Client: The target is an outer membrane lipoprotein from Nitratireductor. Its sequence is: MPDGGGQRAARQTGVEGQWMGTDGVAVSTLQGGRFSSRAVETGEVLTEGSYSHRGAQTIDLSFYSLKSQRQTSATCLLASSDRMNCTLANGTNFVLTRTSGVS

The starting design is a 76-residue minibinder: SNEDEAIEIDGLFAHFQALYGDLEDVKRASPEERREIIRILKRILRRLEAALGGPFRAMAERLIREVRRWLRELEQ

Folding the sequences together gives this model.
Amino acid sequence: MPDGGGQRAARQTGVEGQWMGTDGVAVSTLQGGRFSSRAVETGEVLTEGSYSHRGAQTIDLSFYSLKSQRQTSATCLLASSDRMNCTLANGTNFVLTRTSGVS
Amino acid sequence: SNEDEAIEIDGLFAHFQALYGDLEDVKRASPEERREIIRILKRILRRLEAALGGPFRAMAERLIREVRRWLRELEQ
Repeated sequence: MPDGGGQRAARQTGVEGQWMGTDGVAVSTLQGGRFSSRAVETGEVLTEGSYSHRGAQTIDLSFYSLKSQRQTSATCLLASSDRMNCTLANGTNFVLTRTSGVS
Repeated sequence: SNEDEAIEIDGLFAHFQALYGDLEDVKRASPEERREIIRILKRILRRLEAALGGPFRAMAERLIREVRRWLRELEQ
């Protein structure tokens, strides 16, 4: 009995994959230490950067916003397999939720 | 949870700002991009307004005032 054509409908764990802010503005991709964000409506690249692990459930993000022309950093905690709670260097919080791709 | 909801509300505008910058940055946008930014900010505003019925009304009201201020600057 086939179970999806050899592709697993796996629960993704860890930080790798695609993530969306609760505002629905952009999809961010974390893969192989690279971080980037694209606008949902246009596909335009908004940020480029990287991440590294501080611990099993915690990463440091460092990214450049193409719109503001500023480097920004944040620390994100995997609160669950589908949620990261992030804190920007200025102390402001935001949430990323796992998604399957750009809508 | 209440903590998760507070972080989500706080983050609606903060995440936008991390991606697009501050008011001076968005005021430099082309006319076409400005229209897009206005659409995004209006969506954020609607999300914040939906939070007015919940336990974080004071936070939502503060953020609504700020987003509305940005919209006034951009729509002039």

What is the site like?

Consultant: It spans strands and loops of the target, with nonpolar residues such as V25, L46, F94 and L96 among acidic D23 and E41 and basic K67, R70 and R83. All structures and binding effects here are computed predictions, not measurements.

Client: The first trial is D to Y at position 4, in the binder's first helix. D4 forms a salt bridge and a backbone hydrogen bond with target R83. Does the replacement strengthen predicted binding?

Consultant: No, predicted binding stays about the same. Y4 rests against R83 without either bond, which suggests they are dispensable. The starting design remains the incumbent, the best so far, on which the next trial builds.

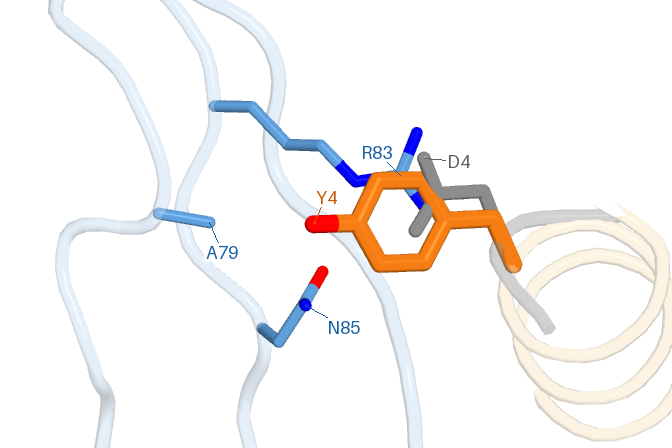
D to Y at position 4 near target R83 and N85, with the old side chain gray, the new one orange and target residues blue. Dashes in these pictures mark polar contacts in a single prediction; the discussion ignores those that don't recur across predictions.

Client: Binder D10 grazes target T92 and N93, D25 touches S68 and pairs with R70, and I44 grazes D23. If I introduce D to N at position 10, D to Q at position 25 and I to N at position 44, does modelled binding go down?

Consultant: Yes, it is predicted to drop sharply. Q25 hydrogen bonds to the target's S68 backbone but lacks the salt bridge, while N10 and N44 remain marginal contacts. Lost charge or a polar residue at 44 could be responsible.

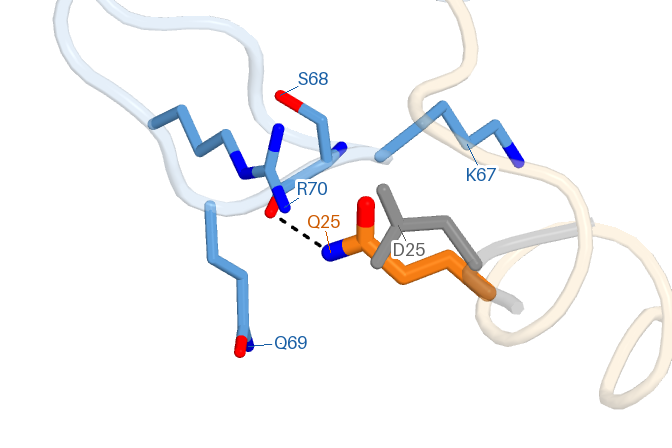
D to Q at position 25 near target S68 and R70.

Client: Next come I to V at position 7, D to E at position 25 and R to L at position 43. Binder I7 lies against target F94 and V95, D25 pairs with R70, and R43 with E41. Is this variant expected to keep, gain or lose binding?

Consultant: Likely to lose a great deal. E25 preserves its contacts, V7 shifts to target N93, and L43 has no steady partner. The missing E41 salt bridge may contribute, but no replacement is isolated.

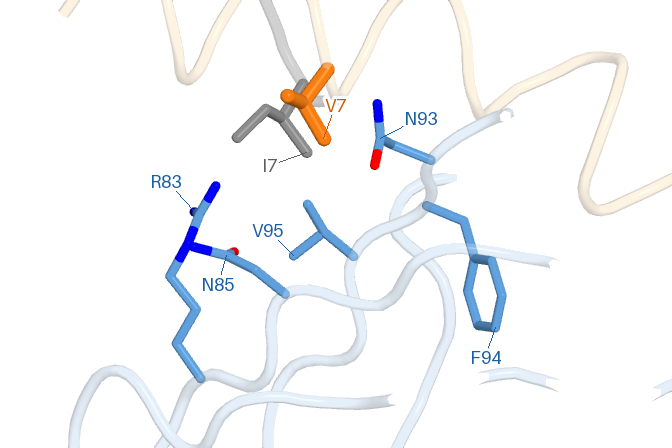
I to V at position 7 near target N93, F94 and V95.

Client: Binder H15, in the first helix, hydrogen bonds to target D23 and touches F94. Does H to F at position 15 strengthen binding?

Consultant: No, predicted binding stays about the same. F15 sits against target G21, F94 and L96, so added nonpolar contact may offset the lost hydrogen bond.

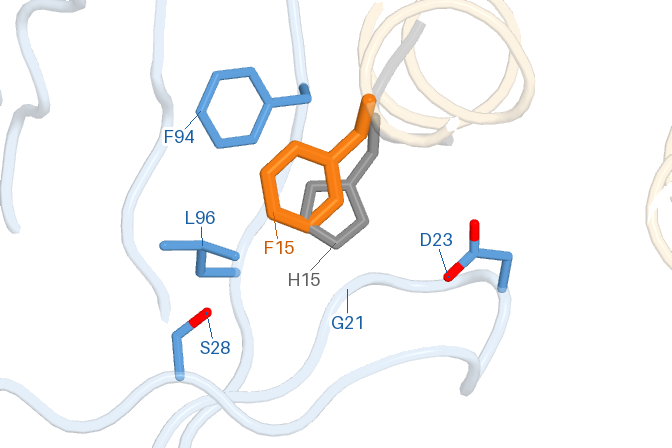
H to F at position 15 near target G21, D23, F94 and L96.

Client: Back to binder I7, against target F94 and V95. If I introduce I to L at position 7, does binding go down?

Consultant: No, it is predicted to go up, and this becomes the incumbent. L7 moves to target N93. Binder E8 gains a backbone hydrogen bond to target T22, while Y20 reaches target V25 and I44 settles on D23. Leucine's shape may seat the whole binder better. Valine also meets N93, but its accompanying replacements prevent a fair comparison.

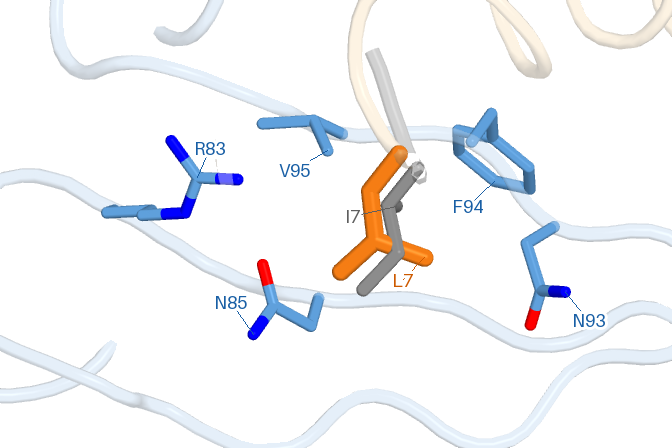
I to L at position 7 near target N93, F94 and V95.

Client: Binder L19, late in the first helix, touches target V25 and L46 and has a backbone hydrogen bond to S65. Should L to H at position 19 keep, gain or lose binding?

Consultant: It is expected to keep it, so the incumbent stands. H19 retains L46 and S65, touches target T47 and hydrogen bonds to S37. It leaves V25, and binder A18 leaves target L88, so gains and losses may cancel.

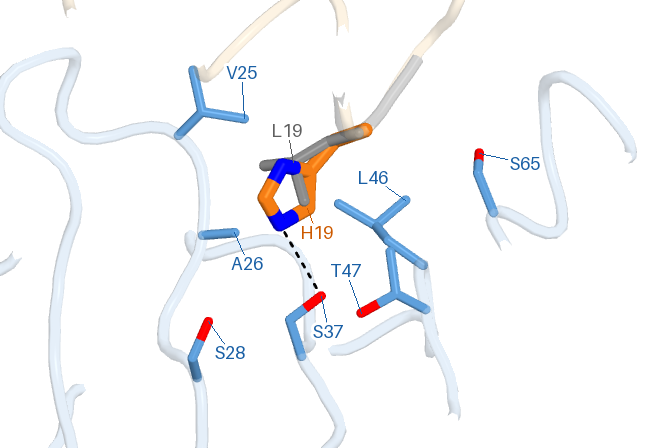
L to H at position 19 near target V25, S37, L46 and T47.

Client: Binder A18 touches target L88, L19 touches V25 and L46, and I44 touches D23. Do A to F at position 18, L to T at position 19 and I to R at position 44 strengthen binding?

Consultant: No, predicted binding gets far weaker. The binder cannot be placed reliably, so there are no contacts to explain it. Crowding by two larger side chains is only a guess.

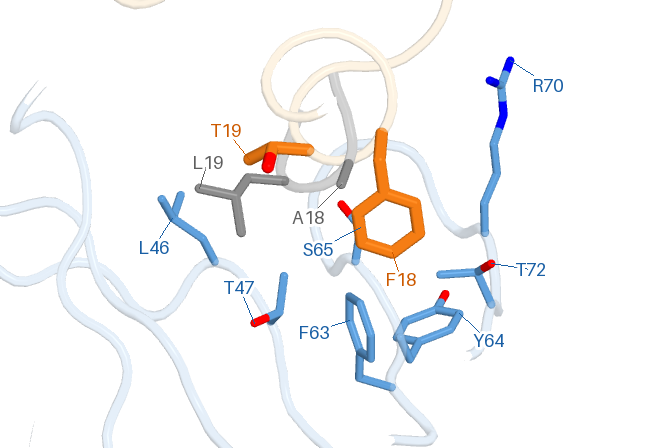
A to F at position 18 and L to T at position 19 near target L46, F63 and S65.

Client: Binder D10 grazes target N93, and F16 has a backbone hydrogen bond to target D23. With D to N at position 10 and F to Y at position 16, does binding go down?

Consultant: Yes, predicted binding drops. Y16 keeps that bond, while N10 and binder R43 gain hydrogen bonds to the target backbone at N93 and D23 respectively. These contacts do not explain the loss.

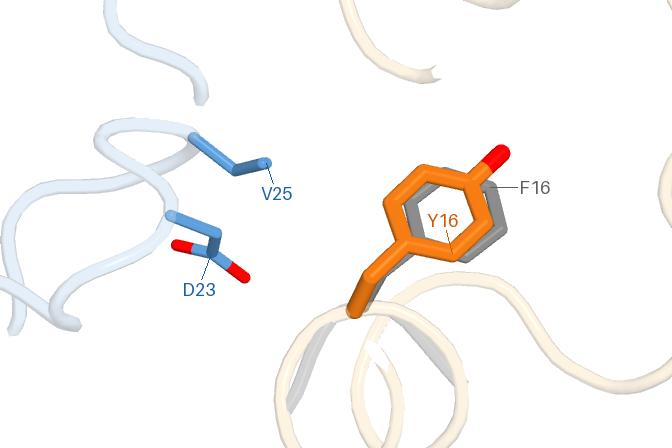
F to Y at position 16 near target D23 and V25.

Client: Now H to F at position 15 returns, with L7 in place. H15 touches target F94 and hydrogen bonds to D23. Is binding expected to hold, rise or fall?

Consultant: Likely to hold, leaving the incumbent unchanged. F15 again meets target G21, F94 and L96, but binder positions 15, 16 and 44 all lose D23. It looks like another even trade.

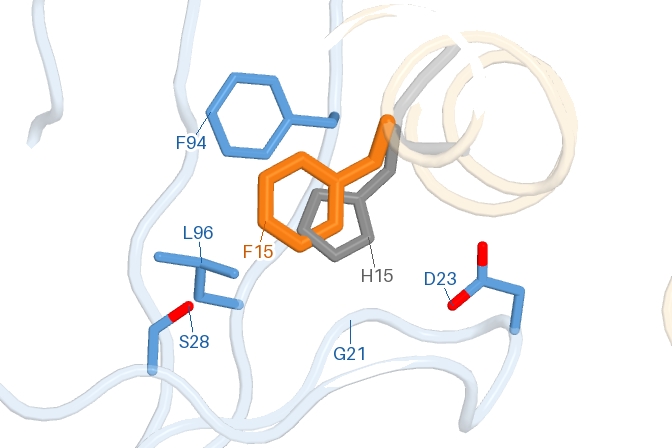
H to F at position 15 beside target D23, F94 and L96.

Client: Binder D4 pairs with target R83, and Y20 lies against target V25, L46 and K67. Do D to P at position 4 and Y to H at position 20 strengthen binding?

Consultant: No, modelled binding gets much weaker. P4 hardly reaches R83, H20 keeps only L46, and binder H15 and F16 each lose a contact with target D23. Since tyrosine at 4 is tolerated without the salt bridge, I suspect the smaller ring at 20 or proline's constraint on the backbone.

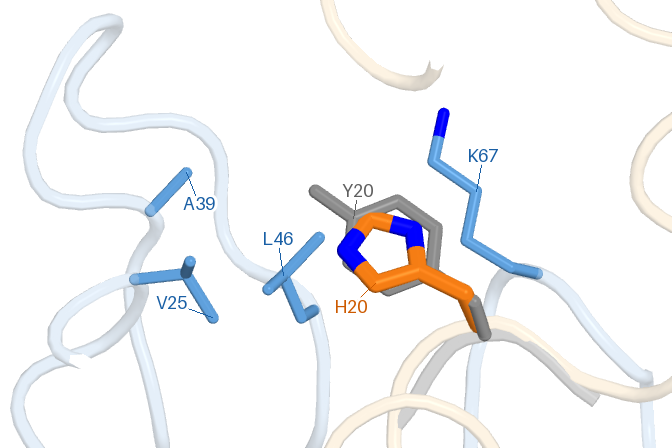
Y to H at position 20 near target V25, L46 and K67.

Client: So if I introduce only Y to Q at position 20, replacing that ring against target V25, L46 and K67, does binding go down?

Consultant: Yes, predicted binding drops steeply. Q20 retains only V25. This replacement stands alone, so the loss traces to position 20, probably because glutamine cannot cover L46 and the hydrocarbon stem of K67 as a broad aromatic ring does.

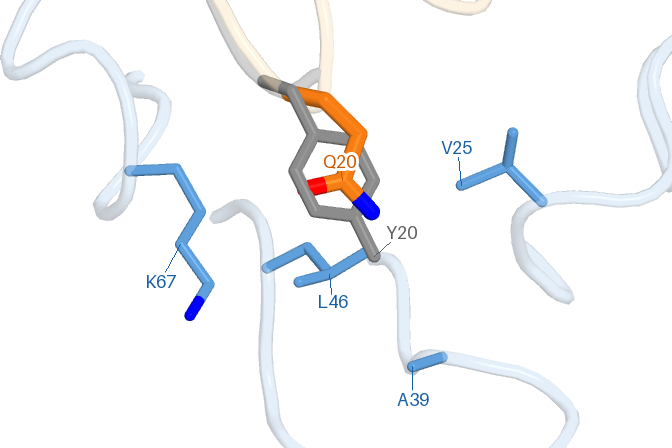
Y to Q at position 20 near target V25, L46 and K67.

Client: Binder D25, in the second helix, touches target S68 and pairs with R70. Is D to Y at position 25 expected to keep, gain or lose binding?

Consultant: Likely to lose binding. Y25 still touches S68, but its salt bridge is gone, as is the one between binder D22 and R70. Leaving that arginine without either partner may be the cost.

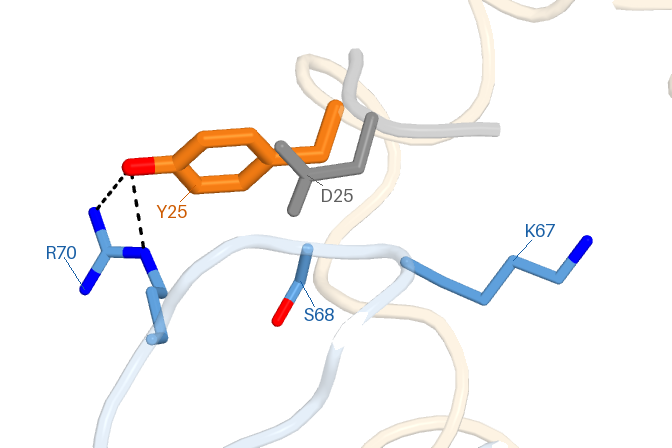
D to Y at position 25 near target S68 and R70.

Client: In the third helix, binder E33 pairs with target K67 near the like-charged E44, and binder E36 grazes target E41 and T42. Do E to D at position 33 and E to R at position 36 strengthen binding?

Consultant: Yes, predicted binding strengthens, and both enter the incumbent. D33 keeps the same neighbours, while R36 lies against E41 and T42 and forms a salt bridge with E41. Offering that acid an opposite charge is the likeliest reason, although neither replacement is tried alone.

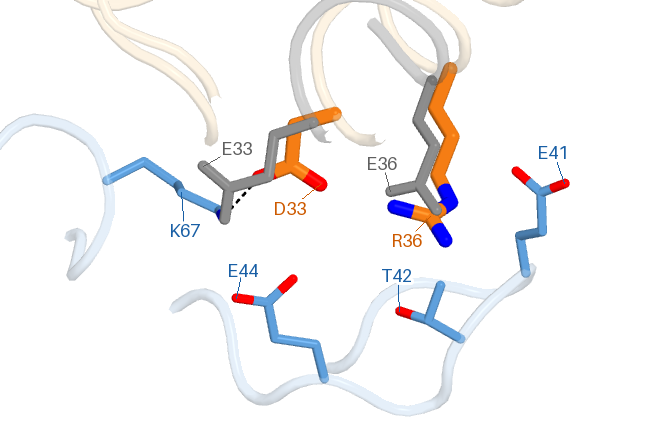
E to D at position 33 and E to R at position 36 near target E41, T42, E44 and K67.

Client: Binder H15 contacts target D23 and F94, L19 contacts V25 and S65, and E32 has no stable partner. With H to Y at position 15, L to H at position 19 and E to A at position 32, does binding go down?

Consultant: No, predicted binding goes up, and all three join the incumbent. Y15 spreads across target G21, T22, V25, F94 and L96. H19 keeps V25 and S65, adding L46, T47 and a hydrogen bond to S37. A32 has no steady contact. Earlier, H19 and F15 are each neutral, so the gain may reflect tyrosine's wider reach or the combination.

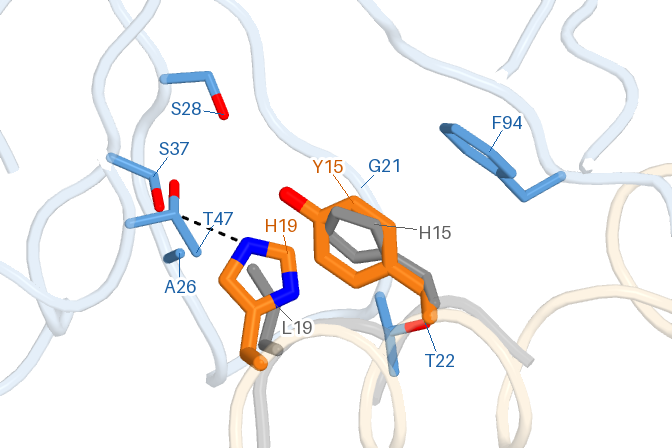
H to Y at position 15 and L to H at position 19 near target G21, T22, S37, T47 and F94.

Client: Binder L7 now touches target N85 and N93, while E8 pairs with R83 and touches V95. Should L to Y at position 7 with E to Y at position 8 keep, gain or lose binding?

Consultant: It is expected to lose binding. Y7 adds V95 to its contacts, but Y8 only skims that residue and forms no salt bridge. The lost charge pair or the bulk of two adjacent rings could explain it.

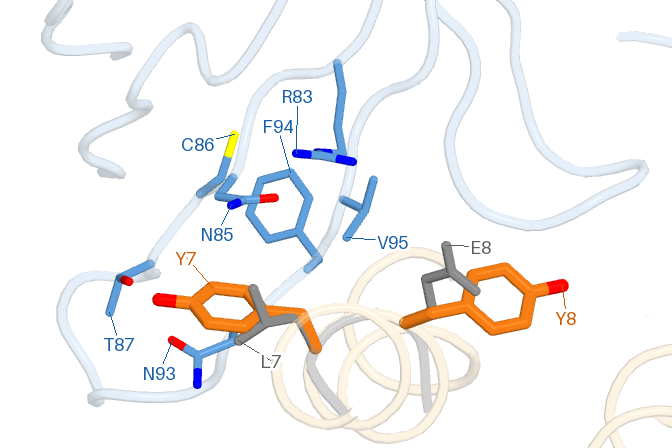
L to Y at position 7 and E to Y at position 8 near target R83, N85, N93 and V95.

Client: Binder D22, in a loop, forms a salt bridge with target R70. Does D to S at position 22 strengthen binding?

Consultant: No, computed binding stays about the same, and the incumbent keeps D22. S22 makes no lasting target contact, so this salt bridge seems to contribute little, perhaps because water competes for both charges.

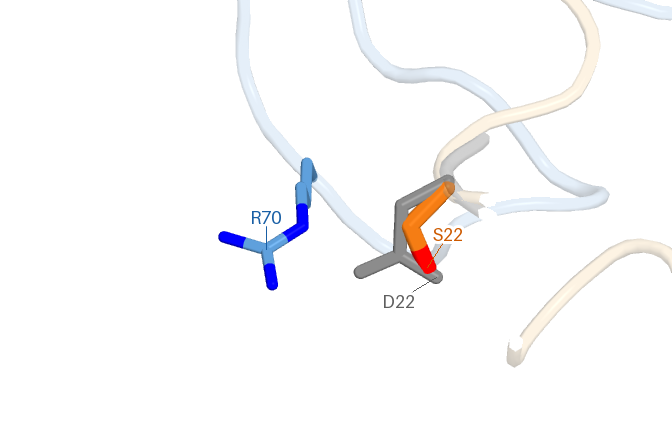
D to S at position 22 near target R70.

Client: Binder I44, in the third helix, now rests on target T22. If I introduce I to Y at position 44, does binding go down?

Consultant: Yes, it is predicted to drop a long way. Y44 touches and hydrogen bonds to target D23, but binder Y15 loses target T22 and V25, and L12 loses its backbone hydrogen bond to T22. The larger ring may disturb how this target loop meets the first helix.

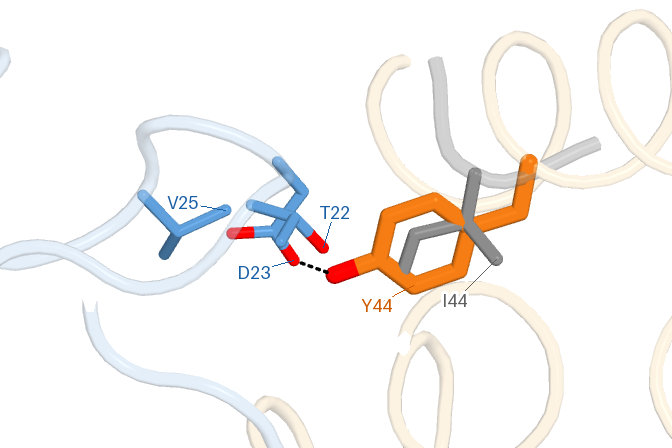
I to Y at position 44 near target T22, D23 and V25.

Client: Which design is best overall?

Consultant: The incumbent carrying L7, Y15, H19, A32, D33 and R36. It is predicted to bind far better than the start, with a confidently modelled interface. Its sequence is: SNEDEALEIDGLFAYFQAHYGDLEDVKRASPADRRRIIRILKRILRRLEAALGGPFRAMAERLIREVRRWLRELEQ

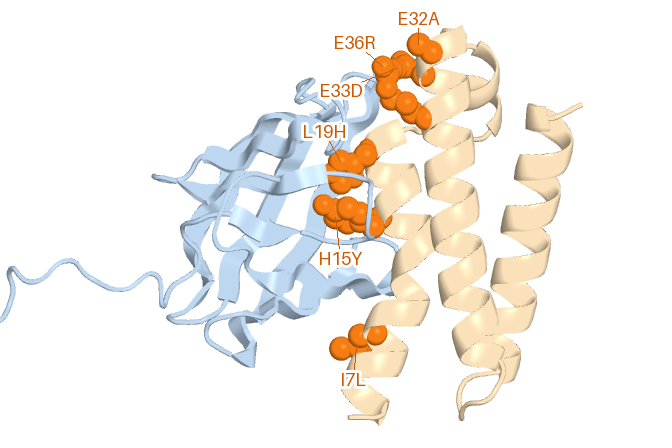
The whole final complex, with the target pale blue, the binder pale orange and side chains that differ from the start as orange spheres.

Client: What does this target want from a binder?

Consultant: The predictions favor a first helix that covers the target's nonpolar residues. The clearest cases are tyrosine at binder position 20, against target L46 and K67, and leucine over isoleucine at 7. They also favor tyrosine at 15, over target F94 and L96, with histidine at 19 bonding to S37, though these arrive together with A32.

Around that core, they favor complementary charge: binder arginines at 36, 39 and 43 facing target E41 and D23, an acid at 8 facing R83, and aspartate retained at 25. Much of that rests on grouped replacements, and position 39 on contacts alone. The salt bridges from binder positions 4 and 22 appear optional.

They disfavor smaller polar residues at 20 and tyrosine at 25 or 44. Every variant that replaces binder I44 fares far worse, so a compact nonpolar side chain looks safest there, even when a larger one offers a new hydrogen bond.